# Interface changes in a nanobody designed against a phage P1-related protein

Target, a bacterial phage P1-related protein: MATNMADNNWLPPIMPCADLNDWQRYEDILYKVYLDDLFHNPPKYLGMVVKTKYHPPYKNKAYSFWHLTHEGKIEDQRTPDLRRCERLCWVKPIINHHQDLMCWVRPDKNNRHYIWHKNEKYLIVLQPIKDFYLLVTAYQISEVWRAERYTQEAERYA

Starting binder, a 125-residue nanobody: QVQLVESGGGSVQAGGSLRLSCVASGDAHRIVTNGWFRQAPGKEREGVAALIRRPGITYYADSVKGRFTVSLDNAKNTVYLQMNSLKPEDTALYYCAAVLGVALLWTNPELYAYWGQGTQVTVSA

The two are predicted to dock like this:
């Protein structure tokens, strides 16, 4: 079923930066997308709102924004991840269309939910909280072997 | 592989209105930024308006602010330029342009990969 639906007419285009010399303004545009998609009009998963983490903010932008667009854990040492930046606009649509995608709960004590867009190799990880889900991470898997492992995991725990 | 076709140009008296259309075909769904440019005889091509489709941010040249409005009909892959309160200095060949990325220096024609053929707008006194 999911493999037959390779056309993803609900996925918006990726948003590369066309003029790399204006990176700060590009980050600001991405933050507006983040606020629109994940804060003001958040997606739903299994009937419950998916929320992001604001604290601690860095340069007046939410913690989750930096996690979703950059590599690294220390804020002043993070580096932009261009592939994450370009695909930030995918997070909400993918969560909202989870019923059309491979989804599973990893059998561990964290009860995390995984949403896997196989064709685009895009992974979203959600943490259940009392009355909502917390967005833990979202990004494209670059290595073919890691992507195949997620497909196998999805099939195993589906 | 985007093709752009403008229409809606014509002649109008000062104070009048025109709506330009730009129909995109091919890989039109991949467009991220649309731009409108114009070139009057003897002048350089100048940016008029731009739309970054997501999150829907528009930009306008100071000379047209408040008079021109850019909009998108995503279902028809069509971008519009509504031009109100037209002045003789708005007379020009108008072009639509597109690029598959965020073009924050929106007045720079070199950032746009796809261009239409142009449609003439003539405003008489």

The site comprised a target loop spanning P12 to D22, a helical surface running from R25 to D37, and the nearby helical residues C89 and P93. The nanobody approached it mainly through CDR2 and CDR3. Numbering is sequential along each chain and follows no antibody scheme.

All complexes were modelled, and all outcomes were predicted from those models rather than measured. Each round altered the baseline, the best design up to that point.

## Round 1: R54P

Binder R54, in CDR2, lay against target M15 and C89 and formed a salt bridge with D37. Checked in silico, R54P looked like a major downgrade. The variant could not be placed reliably on the target. Proline offers neither arginine's reach nor its charge, and may also have distorted the loop.

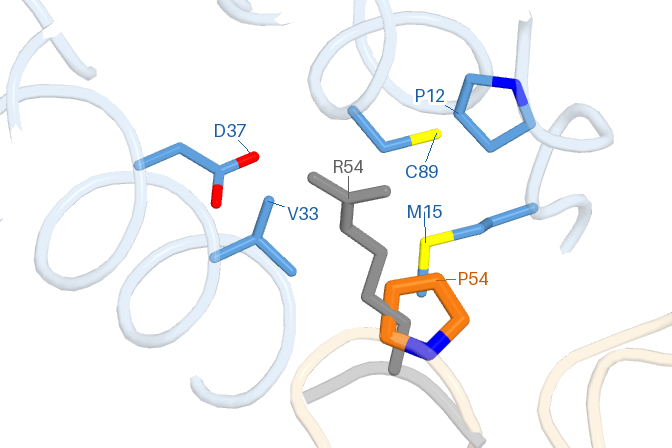
R54P with target M15, D37 and C89, showing the old side chain in gray, the new in orange and target residues in blue. Each close-up shows one of several predicted models, with close polar atoms joined by dashes; some don't hold up in repeat predictions, and the text doesn't count them.

## Round 2: G101A/V102I

In CDR3, G101 grazed target P16 and A18, while V102 contacted M15 and Y26 and made backbone hydrogen bonds with P16 and A18. The pair was predicted to make the binder more potent and became the baseline.

A101 now rested against P16 and A18, and I102 reached target I29 while keeping the backbone bonds. Each added a little nonpolar bulk, probably improving the fit, although their contributions could not be separated.

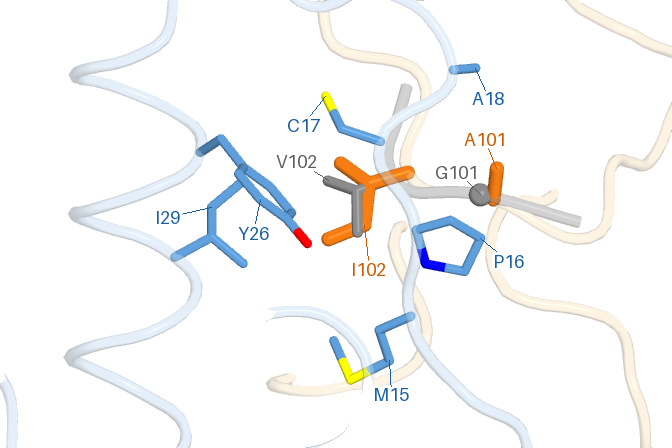
G101A/V102I with target M15, P16, A18, Y26 and I29.

## Round 3: A101K/I102V

Binder A101 sat against target P16 and A18, and I102 against M15, Y26 and I29. The A101K/I102V variant's predicted engagement faded. K101 kept alanine's partners, but V102 fell short of I29, and binder L104 lost its contacts with target C17 and D19. The shorter valine, a charge beside nonpolar residues, or both may have been responsible.

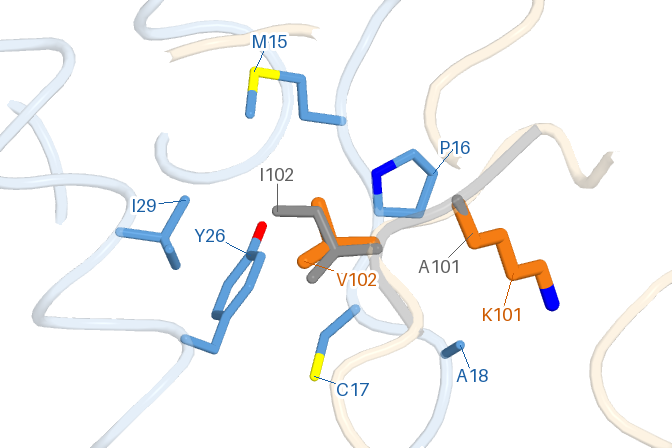
A101K/I102V with target M15, P16, A18, Y26 and I29.

## Round 4: L100I/I102L

Binder L100 only skimmed target I14 and P16, whereas I102 lay against M15, Y26 and I29. In silico, L100I/I102L looked like a large step down. Both new residues kept the same partners, and although binder L104 lost contact with target D19 and D22, the contacts hardly explained so large a drop. Moving the side-chain branch points may have unsettled CDR3.

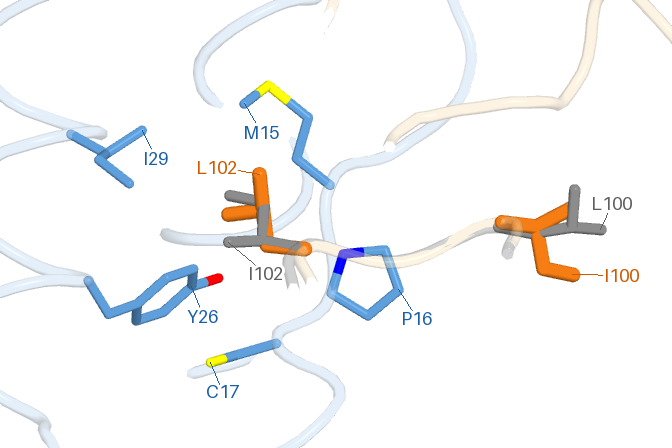
L100I/I102L with target M15, P16, Y26 and I29.

## Round 5: I57V/Y59P

In CDR2, I57 touched target I29 and Y59 hydrogen-bonded to R25. The changes rendered the binder less potent in the model. Neither replacement held a stable contact, presumably because valine is shorter and proline lacks tyrosine's hydroxyl. Proline may also have disturbed the backbone.

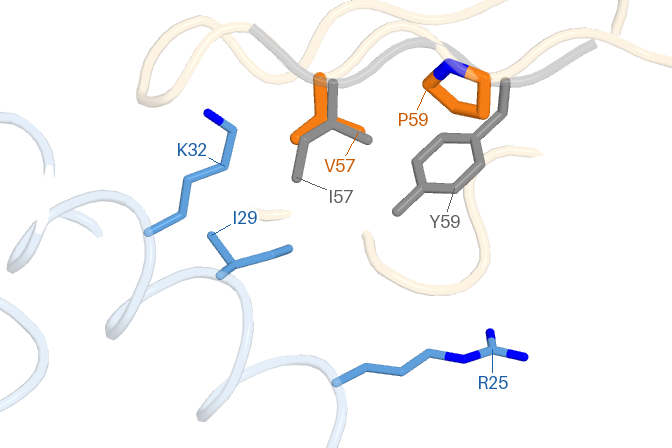
I57V/Y59P with target R25, I29 and K32.

## Round 6: P55L

Binder P55 rested on target K32 and V33. With P55L, predicted engagement weakened. Leucine kept V33 but exchanged K32 for M15, and binder I57 came away from target I29. The larger side chain may have shifted CDR2 on the helix.

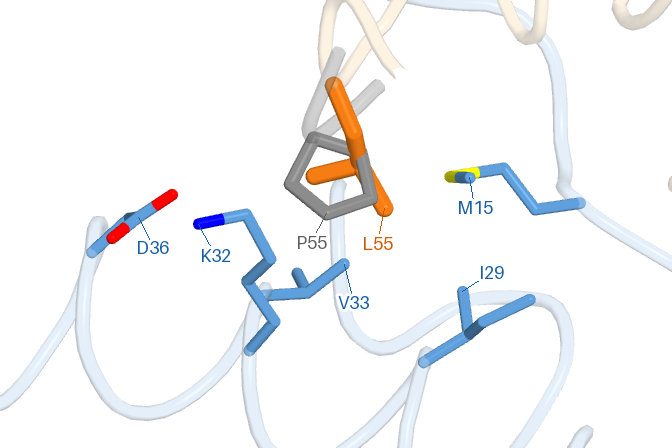
P55L with target M15, I29, K32 and V33.

## Round 7: R30S

Binder R30, in CDR1, made only glancing contact with target P13. Checked in silico, R30S looked like a wash, and the baseline was kept. Serine brushed P13 just as lightly, suggesting that arginine's length and charge contributed little here.

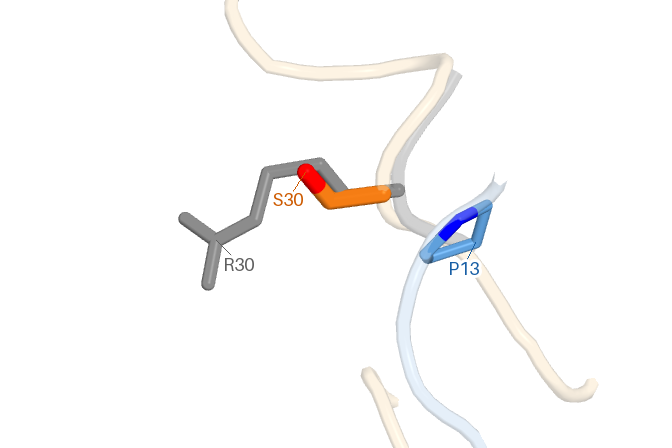
R30S with target P13.

## Round 8: L105I/L111H

Both CDR3 leucines touched target D19, and L105 also hydrogen-bonded to it through the backbone. The pair lowered the binder's predicted potency. I105 and H111 still touched D19, but the hydrogen bond disappeared, as did the contact between binder L104 and D19. Either change could have altered how the loop sat.

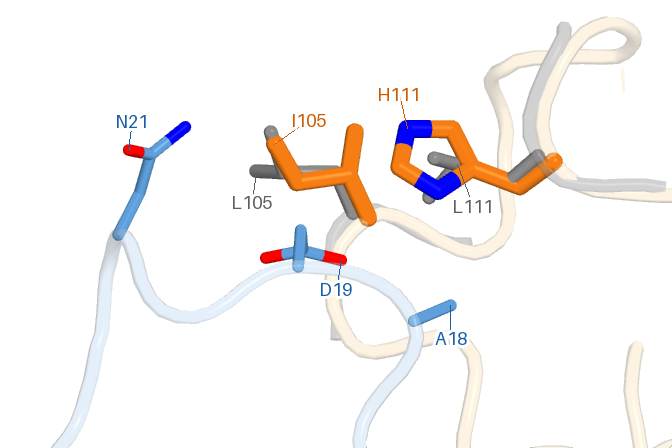
L105I/L111H with target A18, D19 and N21.

## Round 9: R54G/L105K

Binder R54 spanned target M15, D37 and C89, while L105 engaged D19. The R54G/L105K variant's computed engagement declined. K105 formed salt bridges with the acidic D19 and D22, but G54 had no lasting contact, and binder L104 lost C17 and D19. The new charge pairs apparently did not offset these losses.

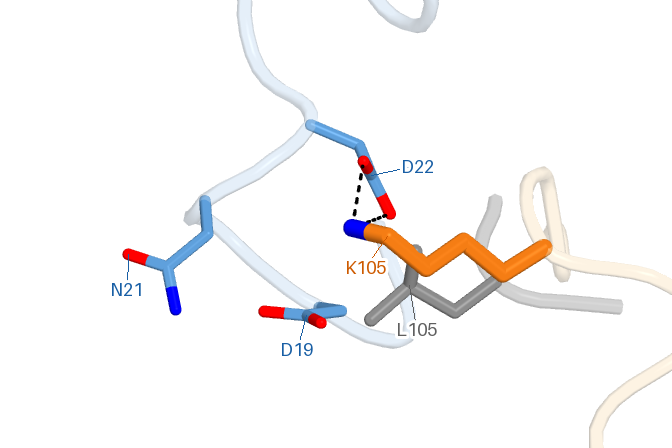
L105K with target D19, N21 and D22.

## Round 10: P55Y/L104K

Binder P55 contacted target K32 and V33. L104 touched C17, D19, D22, R25 and Y26, with backbone hydrogen bonds to D19 and R25. In silico, P55Y/L104K looked like a severe downgrade.

Y55 spread across M15, V33, D36, D37 and C89 and hydrogen-bonded to D37, while binder R54 lost M15 and its salt bridge. K104 retained only the like-charged R25. Tyrosine may have crowded out its neighbour, though the lysine could also have contributed.

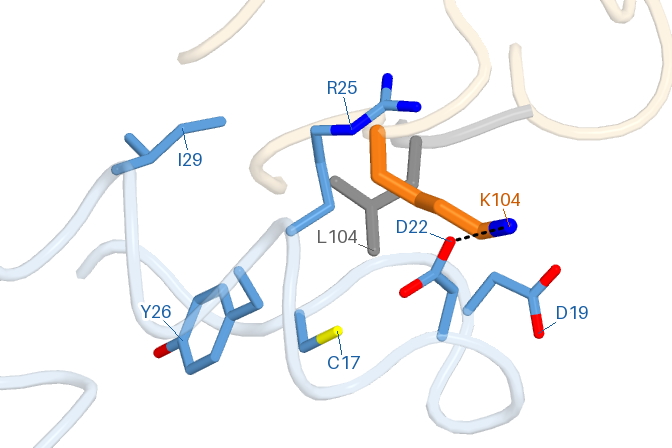
L104K with target C17, D19, D22, R25 and Y26.

## Round 11: P55R

Binder P55, lying on target K32 and V33, was next changed to arginine alone. This was predicted to render the binder far less potent. R55 kept V33 and took over the salt bridge to D37, while R54 lost both that bridge and M15. As with tyrosine, a long side chain at 55 seemed to compete for the space used by position 54.

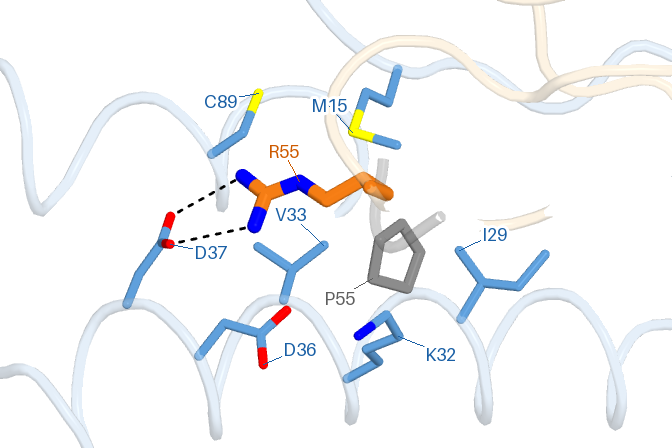
P55R with target M15, K32, V33 and D37.

## Round 12: L104G

Binder L104 touched target C17, D19, D22, R25 and Y26. With L104G, predicted engagement intensified, and the variant became the baseline.

Glycine only brushed D22, R25 and I29, and binder L105 lost D19. However, binder V32 regained its starting contact with target M15, and I52 reached I29. Removing a greasy side chain from largely charged surroundings, or freeing the backbone, may have let the nanobody settle better elsewhere.

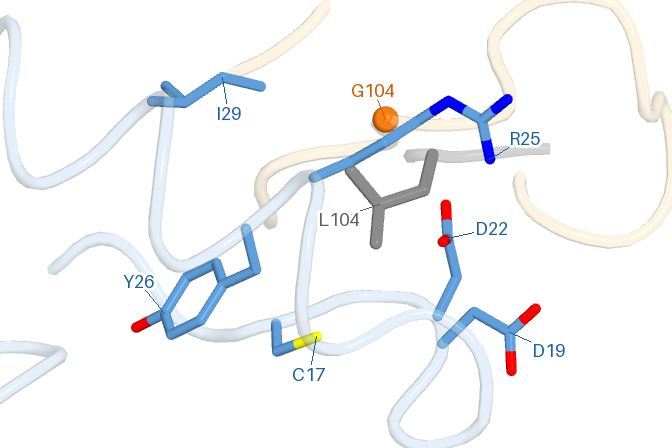
L104G with target C17, D19, D22, R25, Y26 and I29.

## Round 13: R54L/L100T

Binder R54 contacted target M15, D37 and C89, while L100 lay at the edge of I14 and P16. Checked in silico, R54L/L100T looked like a steep downgrade. No dependable binding mode emerged. Leucine cannot offer D37 a polar partner, and threonine may have disturbed CDR3, but the two effects were not separable.

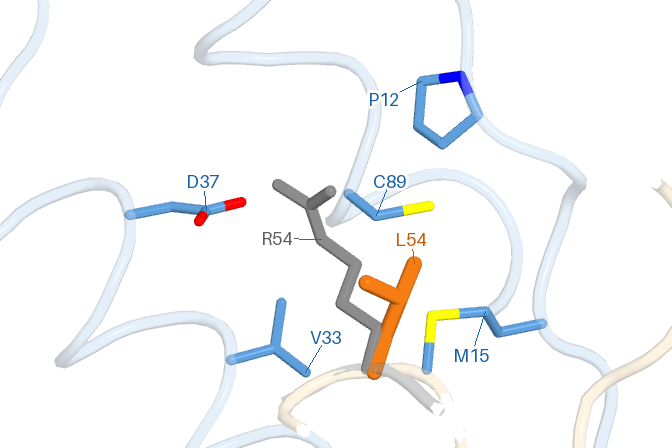
R54L, laid onto the earlier design's pose, with target M15, D37 and C89.

## Round 14: R54Y/P55A

Binder R54 lay on target M15 and C89 and paired with D37, while P55 rested on K32 and V33. The changes raised predicted potency and were carried forward.

Y54 contacted P12, M15, V33, D37 and C89, hydrogen-bonding to D37 and to the backbone of C89. A55 made a backbone hydrogen bond to K32. Tyrosine plausibly suited this mixed surface by combining a broad ring with a hydroxyl, and alanine may have left it room. Neither change was tested alone.

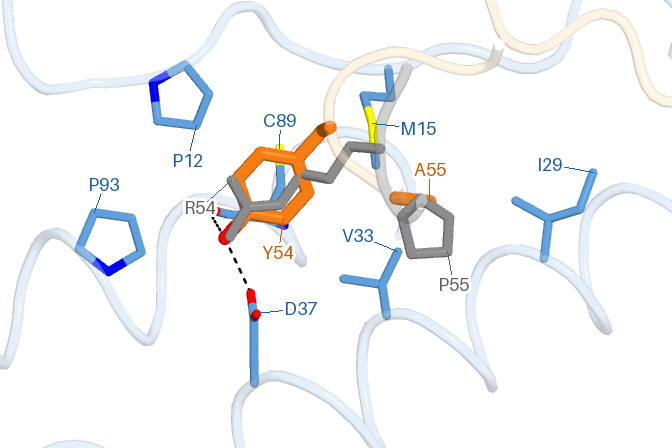
R54Y/P55A with target P12, M15, V33, D37 and C89.

## Round 15: A55P/G104L

Binder A55 hydrogen-bonded to target K32, and G104 lightly touched D22, R25 and I29. With both starting residues restored, predicted engagement fell sharply.

P55 and L104 recovered their earlier contacts, but Y54 lost its hydrogen bond to C89, binder V32 moved from target M15 to P13, and I52 left I29. The restored contacts apparently came at the expense of more useful ones.

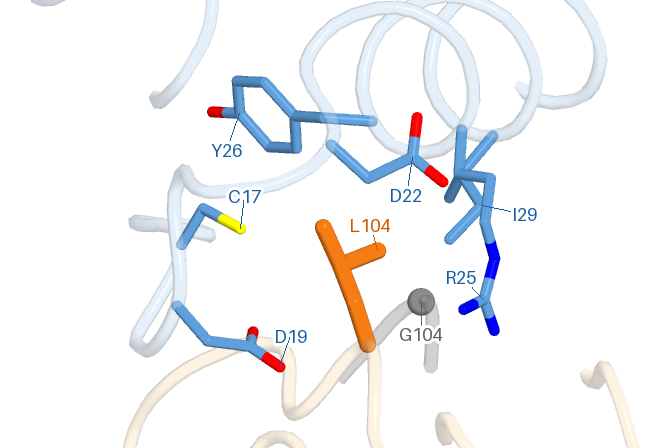
G104L with target C17, D19, D22, R25 and Y26.

## Final design and preferences of the site

The best design, from round 14, carried R54Y/P55A/G101A/V102I/L104G. It had a confidently modelled interface and was predicted to bind far better than the starting nanobody.

Final sequence: QVQLVESGGGSVQAGGSLRLSCVASGDAHRIVTNGWFRQAPGKEREGVAALIRYAGITYYADSVKGRFTVSLDNAKNTVYLQMNSLKPEDTALYYCAAVLAIAGLWTNPELYAYWGQGTQVTVSA

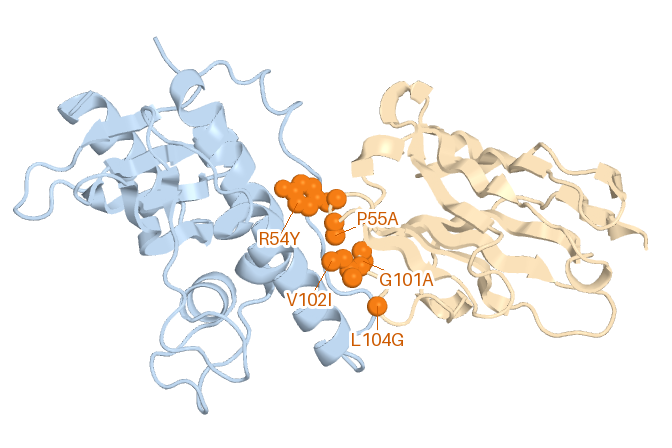
The final complex, with the target in pale blue, the binder in pale orange and side chains differing from the start as orange spheres.

The predictions favored an interface carried by binder positions 54 and 102. At 54, they preferred a long side chain able to cover target M15 and C89 while giving D37 a polar partner, best realised by tyrosine alongside a small alanine at 55. At 102, they preferred isoleucine, paired with A101, reaching target M15, Y26 and I29 while its backbone bonded to P16 and A18. Nonpolar binder residues V32, I52 and I57 added cover over M15 and I29, and L111 met A18 and D19. Glycine was favored at 104, and position 30 tolerated serine.

The predictions argued against bulky residues at 55 and against proline at 54. Variants with glycine or leucine at 54, or with changes at 57, 59, 100, 105 or 111, also fared worse, although each carried a second change. Extra contacts and salt bridges were not favored when they came with a loss of contacts at position 54.